# Side-chain swaps in a minibinder against a bacterial methyltransferase domain protein

The target is a bacterial methyltransferase domain protein.

Target sequence: MRTAEQYKRLSIEEFTKAAETYETYETDDAGIYEPCRAEYPSILKEFEREPFEDLLDCGCGTGPMTSLLHKRWPNRRYTDLGLTPKMIEVARAKACANVRFVVSDCKDIPFEDSSFDVAICSMSFHHYPNLQDFFDSVSRVLRPGGKLVLNDSTGNALMVWFINHVELPLANLLHKGDVRIYSRKEIERMRQESRLTLEVFRNDRLWHLHAVMRKPRAI

Starting binder sequence: MEELRRALEYLEEEFEDYAEAFFELMERPNKSEEDIQLILANVAAMRELLEEIDEVEEQIAEAERQ

Backbone model:
């Protein structure tokens, strides 16, 4: 079994190799970016109804999500977190003026409590060695009444079993940094322990989760 | 409906057969390149079966709504 640091190193190595071509998957070579891009419509819908000023993107890659958000809402403050320095380097090279980039993992988000109205984690948390640490950290940095939009891979019991017992052991044999995916029950337990409330929890497509969670307002 | 449930059972049995083969291959010490290729083929087959299982389960759910 790999340690958290070993998983982190493998993830950094994998995405360092991919960084220069990550968003150019107009060909079929890797198929990594298309699943990420497929998530954007559901994420955009969550922000059409509710104003925000400070947005955190956890696991930003080369920054395509905040680039799209900035095009729609140019006068907001965007902060992109990513583990892989080379991915962040690519994101900075194309960044708009009001997007801030930080190289960090998401288990202890390096910002003060109650700094953000909204957080996104899309197609990223299956790389995190300890997802509970992420939920605790994002709950801390969200303002009261703030929300987390969470999109990633999940599935029914058989699909979760297959990925965790077949695909991930194979990926680990091949030195990939994927850690695991989580069932609905596991995600809901971690949400509850971080005291986030659930507004949306659905599978939009095969192998896909869309969830919206909210930090309670202080009374 | 009976035909869909039989198809589902067949697909699940095939999936279990491939899963057993996968675990036996993963237990081999000093895996050869041929062992790795067999592992990859088994995983690809299981992934395809999961997609077929999902399609059949969707058809069952659609039929039950009628």
């Amino acid at each position: 079994m790999r340690t958290a640091e070993q998983y982190k190193r493998l993830s950094i190595e994998e995405f360092t190799k991919a960084a220069e071509t990550y968003e150019t998957y107009e060909t079929d070579d890797a198929g990594i970016y298309e699943p990420c891009r497929a998530e954007y419509p559901s994420i955009l819908k969550e922000f059409e109804r509710e104003p925000f000023e400070d947005l955190l993107d956890c696991g930003c890659g080369t920054g395509p999500m905040t680039s799209l958000l900035h095009k729609r809402w140019p006068n907001r403050r965007y902060t992109d977190l990513g583990l892989t320095p080379k991915m962040i380097e690519v994101a900075r090279a194309k960044a708009c003026a009001n997007v801030r980039f930080v190289v960090s993992d998401c288990k202890d988000i390096p910002f003060e409590d109650s700094s953000f109205d909204v957080a996104i984690c899309s197609m990223s948390f299956h790389h995190y060695p300890n997802l509970q640490d992420f939920f605790d950290s994002v709950s801390r940095v969200l303002r009261p009444g703030g929300k987390l939009v969470l999109n990633d891979s999940t599935g029914n019991a058989l699909m979760v079993w297959f990925i965790n017992h077949v695909e991930l052991p194979l990926a680990n044999l091949l030195h990939k940094g994927d850690v695991r995916i989580y069932s609905r029950k596991e995600i809901e337990r971690m949400r509850q322990e971080s005291r986030l409330t659930l507004e949306v929890f659905r599978n939009d497509r095969l192998w896909h989760l869309h969830a919206v969670m909210r930090k309670p307002r202080a009374i | 409906m009976e035909e869909l449930r039989r198809a589902l059972e067949y697909l699940e049995e095939e999936f279990e057969d491939y899963a057993e083969a996968f675990f036996e291959l993963m237990e081999r010490p000093n895996k050869s390149e041929e062992d790795i290729q067999l592992i990859l083929a088994n995983v690809a087959a299981m992934r395809e079966l999961l997609e077929e299982i999902d399609e059949v389960e969707e058809q069952i759910a659609e039929a039950e709504r009628q």

All structures and effects described here are computed from models of the binding interface, not measured.

1. What happens with K31R, a lysine-to-arginine swap in the binder's loop? Prediction: Binding is expected to stay about the same. Both side chains are long and positively charged, and both only graze the target's L173. The starting design remains the reference, the best design so far, on which each candidate is built and against which it is judged.

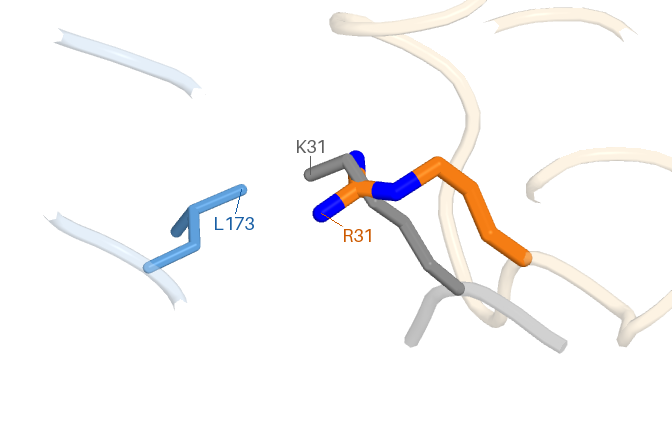
K31R beside the target's L173, with the old side chain in gray, the new one in orange and the target in blue. Dashes in these pictures mark polar contacts in a single prediction; the text counts only contacts that most of the models share.

2. How does V43M, in the binder's second helix, affect binding? Prediction: Modelled affinity is essentially unchanged. Valine rests against the target's V166 and L170, and the longer methionine also reaches F162 and E167. Meanwhile, binder M26 trades target P169 for L170, and binder L40 loses touch with L170. The gains and losses may cancel, and V43 stays.

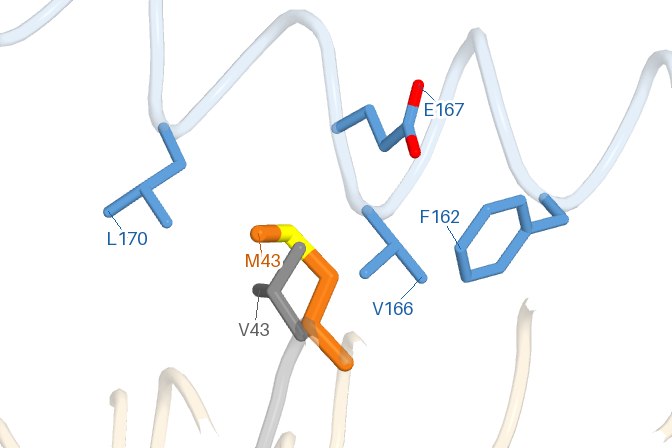
V43M with the target's F162, V166, E167 and L170.

3. What if D54F puts an aromatic ring farther along the second helix? Prediction: This swap is expected to enhance affinity. Aspartate and phenylalanine both lie against the target's M159 and L206, but these greasy side chains probably suit a nonpolar ring better than a charge. Binder E51 also gains a hydrogen bond to target W207, although binder L40 slips off target L170. The candidate becomes the reference.

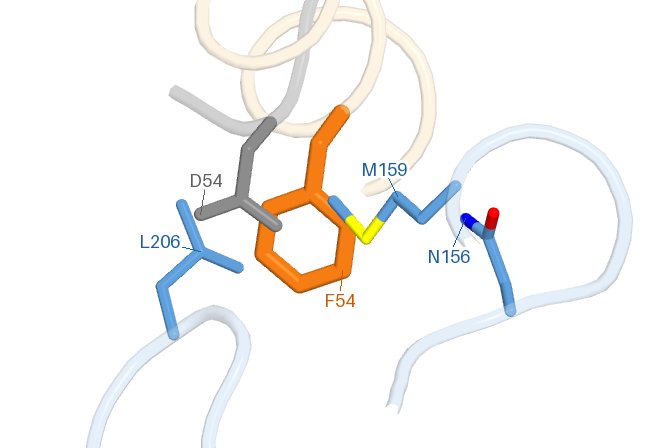
D54F with the target's N156, M159 and L206.

4. What does R47L do in the middle of the second helix? Prediction: It is predicted to impair binding severely. Arginine lies along the target's F162 and W207 and forms a salt bridge with E167, whereas leucine keeps only F162. The hydrogen bond from binder E51 to target W207 also goes, as does the contact of binder I39 with target L170, while binder I53 picks up target L158. The lost charge pair is a likely cause, and R47 is kept.

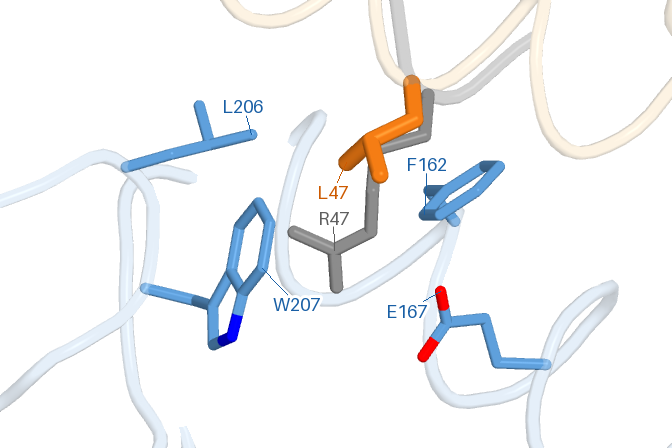
R47L among the target's F162, E167, L206 and W207.

5. Next door, what comes of shortening a side chain with M46V? Prediction: The swap is expected to reduce affinity sharply. Methionine nestles against the target's F162 and V166, and the short, branched valine may fail to fill that space. This candidate cannot be placed reliably on the target, however, so its contacts are unknown and the explanation is tentative. M46 stays.

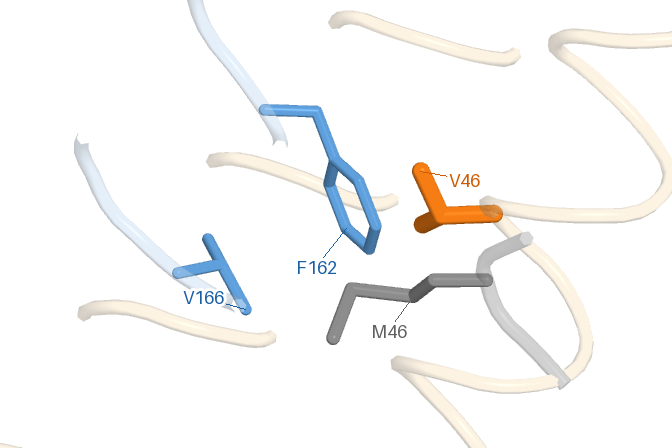
M46V near the target's F162 and V166.

6. How does the binder respond to a tryptophan in its loop, K31W? Prediction: Binding is predicted to be strongly impaired. In the current reference, lysine leans on the target's L173, and tryptophan does too. The differences lie elsewhere: binder M26 leaves target P169 and L173 for L170, and binder V43 loses L170, while binder A19 and L50 gain target W161 and M159, respectively. The bulky ring may be unsettling the surrounding fit, and the swap is dropped.

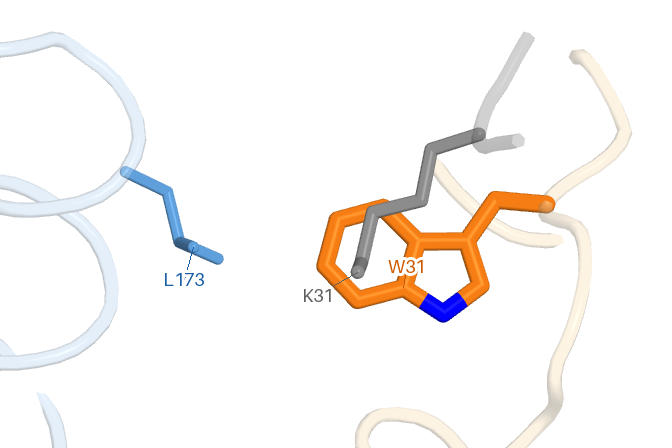
K31W beside the target's L173.

7. What follows when E57Q removes a negative charge late in the second helix? Prediction: The swap is predicted to improve binding. Glutamate and glutamine each only brush the target's N156, so the contacts do not explain the gain. Q57 joins F54 in the reference.

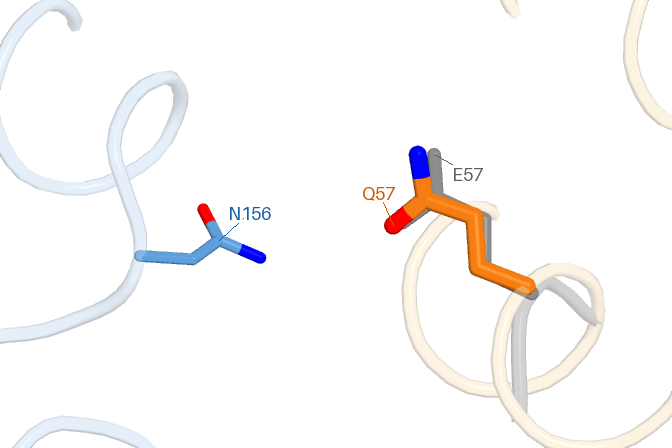
E57Q near the target's N156.

8. Back in the loop, does K31I make a difference? Prediction: No real change in affinity is expected. Isoleucine meets the target's L173 just as lysine does, which suggests that a positive charge is not essential here. The reference keeps K31.

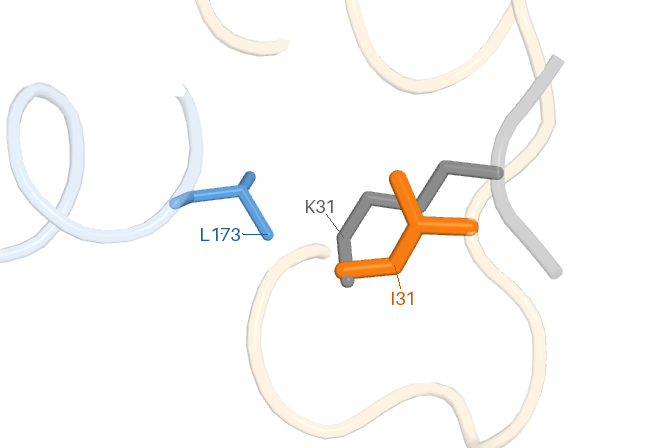
K31I beside the target's L173.

9. What is the combined effect of E51A and F54D in the second helix? Prediction: Together they are expected to reduce affinity greatly. Glutamate touches the target's L206 and W207 and hydrogen-bonds to the latter, while alanine makes no lasting contact. Aspartate at binder position 54 keeps the ring's partners, target M159 and L206. Binder K31 also loses target L173, and binder R47 loses target W207. This candidate alone cannot divide the blame, and neither swap is kept.

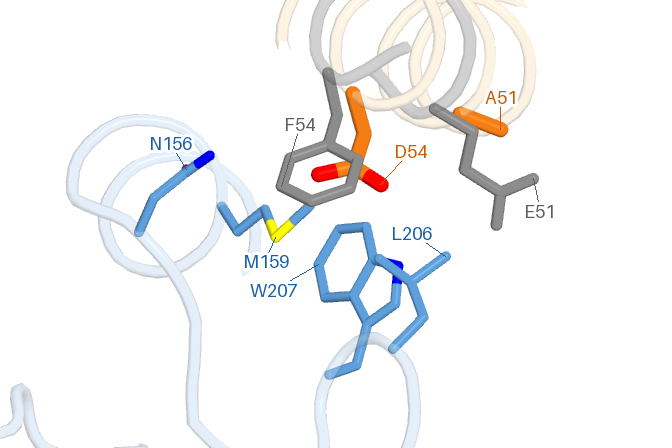
E51A and F54D with the target's N156, M159, L206 and W207.

10. And F54D by itself? Prediction: It is predicted to impair binding, though less than the pair does. The target partners are still M159 and L206, so the loss probably reflects putting a charge against a nonpolar patch. The steeper fall in candidate 9 suggests that binder E51 makes a contribution of its own. F54 stays.

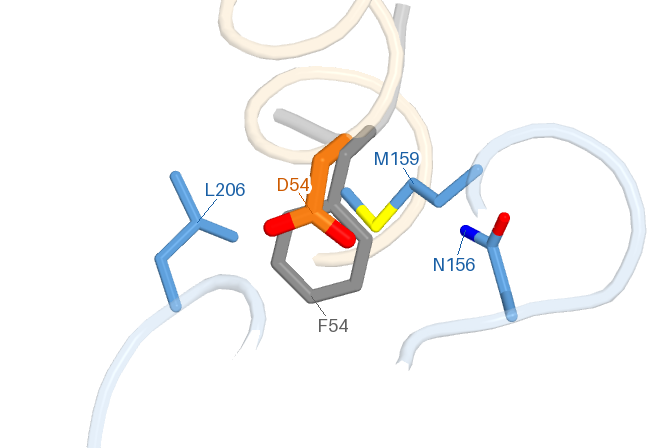
F54D with the target's N156, M159 and L206.

11. What does a ring do one helical turn earlier, with L50F? Prediction: Reduced affinity is expected. Leucine sits among the target's L158, F162 and W207, and phenylalanine exchanges F162 for M159. Binder F23 gains target H165, but binder E51 loses its hold on target L206 and W207, hydrogen bond included. The ring may be too large to fit without disturbing its neighbor, so the reference is unchanged.

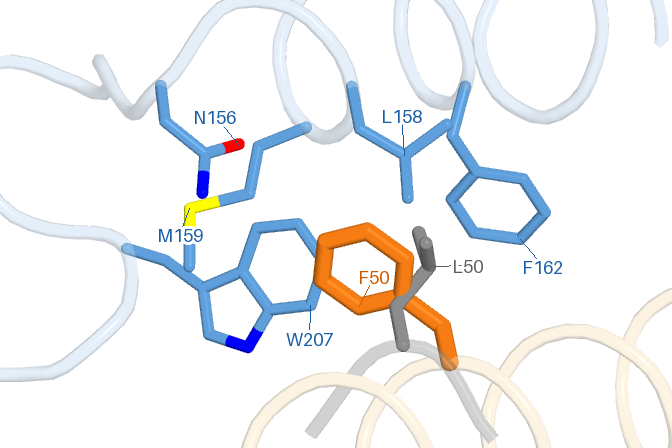
L50F among the target's N156, L158, M159, F162 and W207.

12. How does histidine compare with arginine in R47H? Prediction: This swap is predicted to impair binding by a wide margin. Histidine keeps the target's F162 and W207 but, being shorter and mostly neutral, makes no salt bridge to E167. Binder E51 also parts from target L206 and W207, while binder L50 gains target M159. Both replacements for R47 lose the salt bridge and the E51 hydrogen bond, suggesting that arginine supports both. R47 is retained.

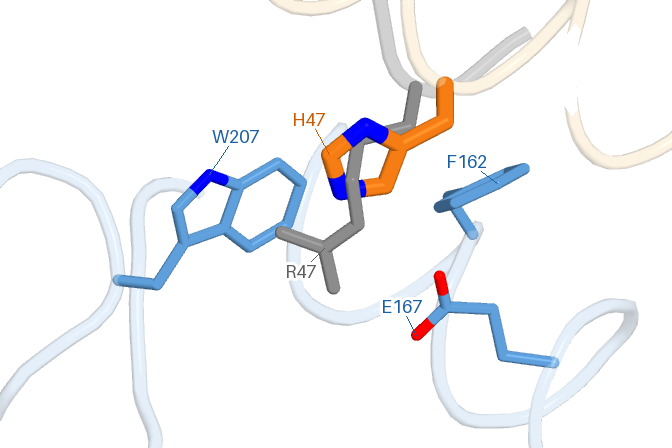
R47H with the target's F162, E167 and W207.

13. What if F54M exchanges the ring for a flexible nonpolar chain? Prediction: The exchange is expected to reduce affinity. Methionine keeps the target's M159 but misses L206. Binder E51 loses its contact and hydrogen bond with target W207, although binder L50 gains target M159. Being nonpolar seems insufficient at position 54, where the ring's breadth may also count. F54 remains.

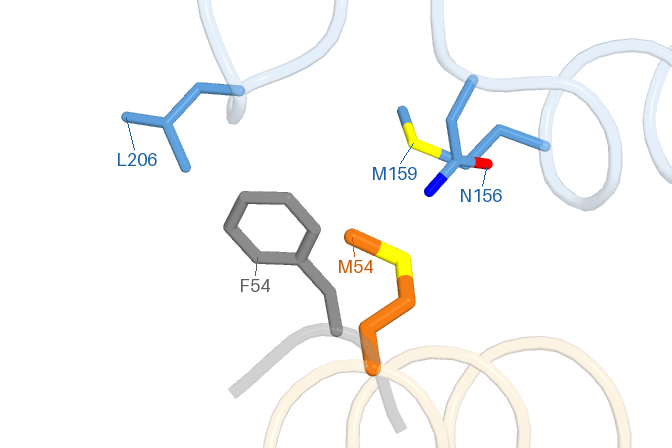
F54M with the target's N156, M159 and L206.

14. What happens when L40M and L50I arrive together in the second helix? Prediction: The pair is predicted to improve binding. Methionine at binder position 40 meets the target's L170, as leucine does. Isoleucine at position 50 retains the target's L158, F162 and W207 and adds M159. That wider nonpolar contact may help, but neither swap is tested alone, so neither can claim the credit. Both enter the reference.

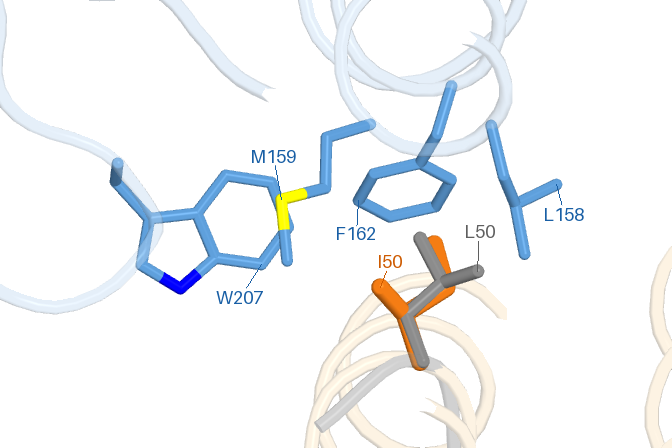
L50I among the target's L158, M159, F162 and W207.

15. What does E51H do right beside the new isoleucine? Prediction: It is expected to reduce affinity. Histidine still touches and hydrogen-bonds to the target's W207, but it lacks glutamate's contact with L206. Binder M40 loses target L170, while binder V43 gains target F162. The hydrogen bond alone appears not to be enough, and glutamate's shape or its charge near binder R47 may matter too. E51 stays.

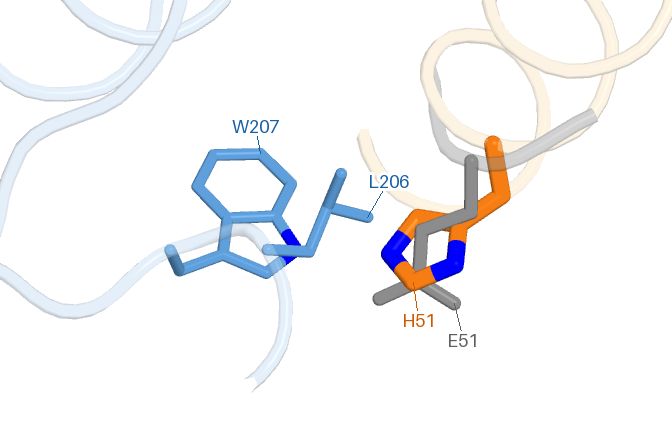
E51H with the target's L206 and W207.

The best design overall is candidate 14, which carries L40M, L50I, D54F and E57Q. Its interface is modelled with confidence, and it is predicted to bind far better than the starting design.

Final binder sequence: MEELRRALEYLEEEFEDYAEAFFELMERPNKSEEDIQLIMANVAAMRELIEEIFEVQEQIAEAERQ

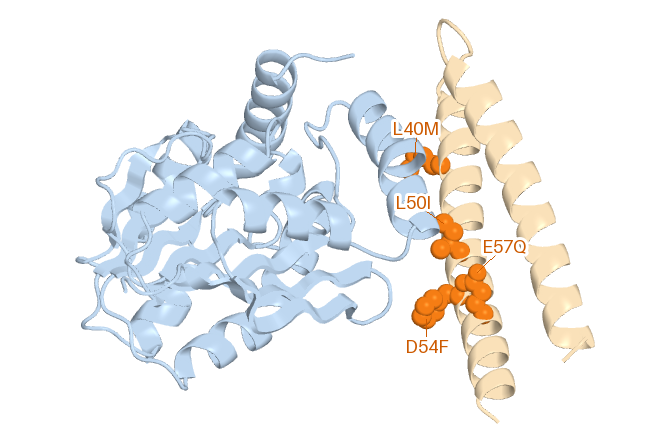
The whole final complex, with the target in pale blue, the binder in pale orange and the side chains that differ from the start as orange spheres.

Against this target, the predictions favor a broad nonpolar face covering the target's helical surface from L158 to L173. The binder's first helix supplies F15, F22, F23 and M26, none of them varied here, and the second adds I36, I39, M40, V43, M46, I50 and I53. Binder position 46 does better with methionine than valine, position 50 with a branched aliphatic chain than a ring, and position 54 with phenylalanine across target M159 and L206.

The predictions also favor two charged binder residues: R47, paired with target E167, and E51, which lies against target L206 and hydrogen-bonds to W207. Glutamine is preferred to glutamate at binder position 57, for reasons that remain unclear, and loop position 31 accepts lysine, arginine or isoleucine. The models argue against tryptophan at 31, valine at 46, phenylalanine at 50, aspartate or methionine at 54, and every replacement tried for R47 or E51.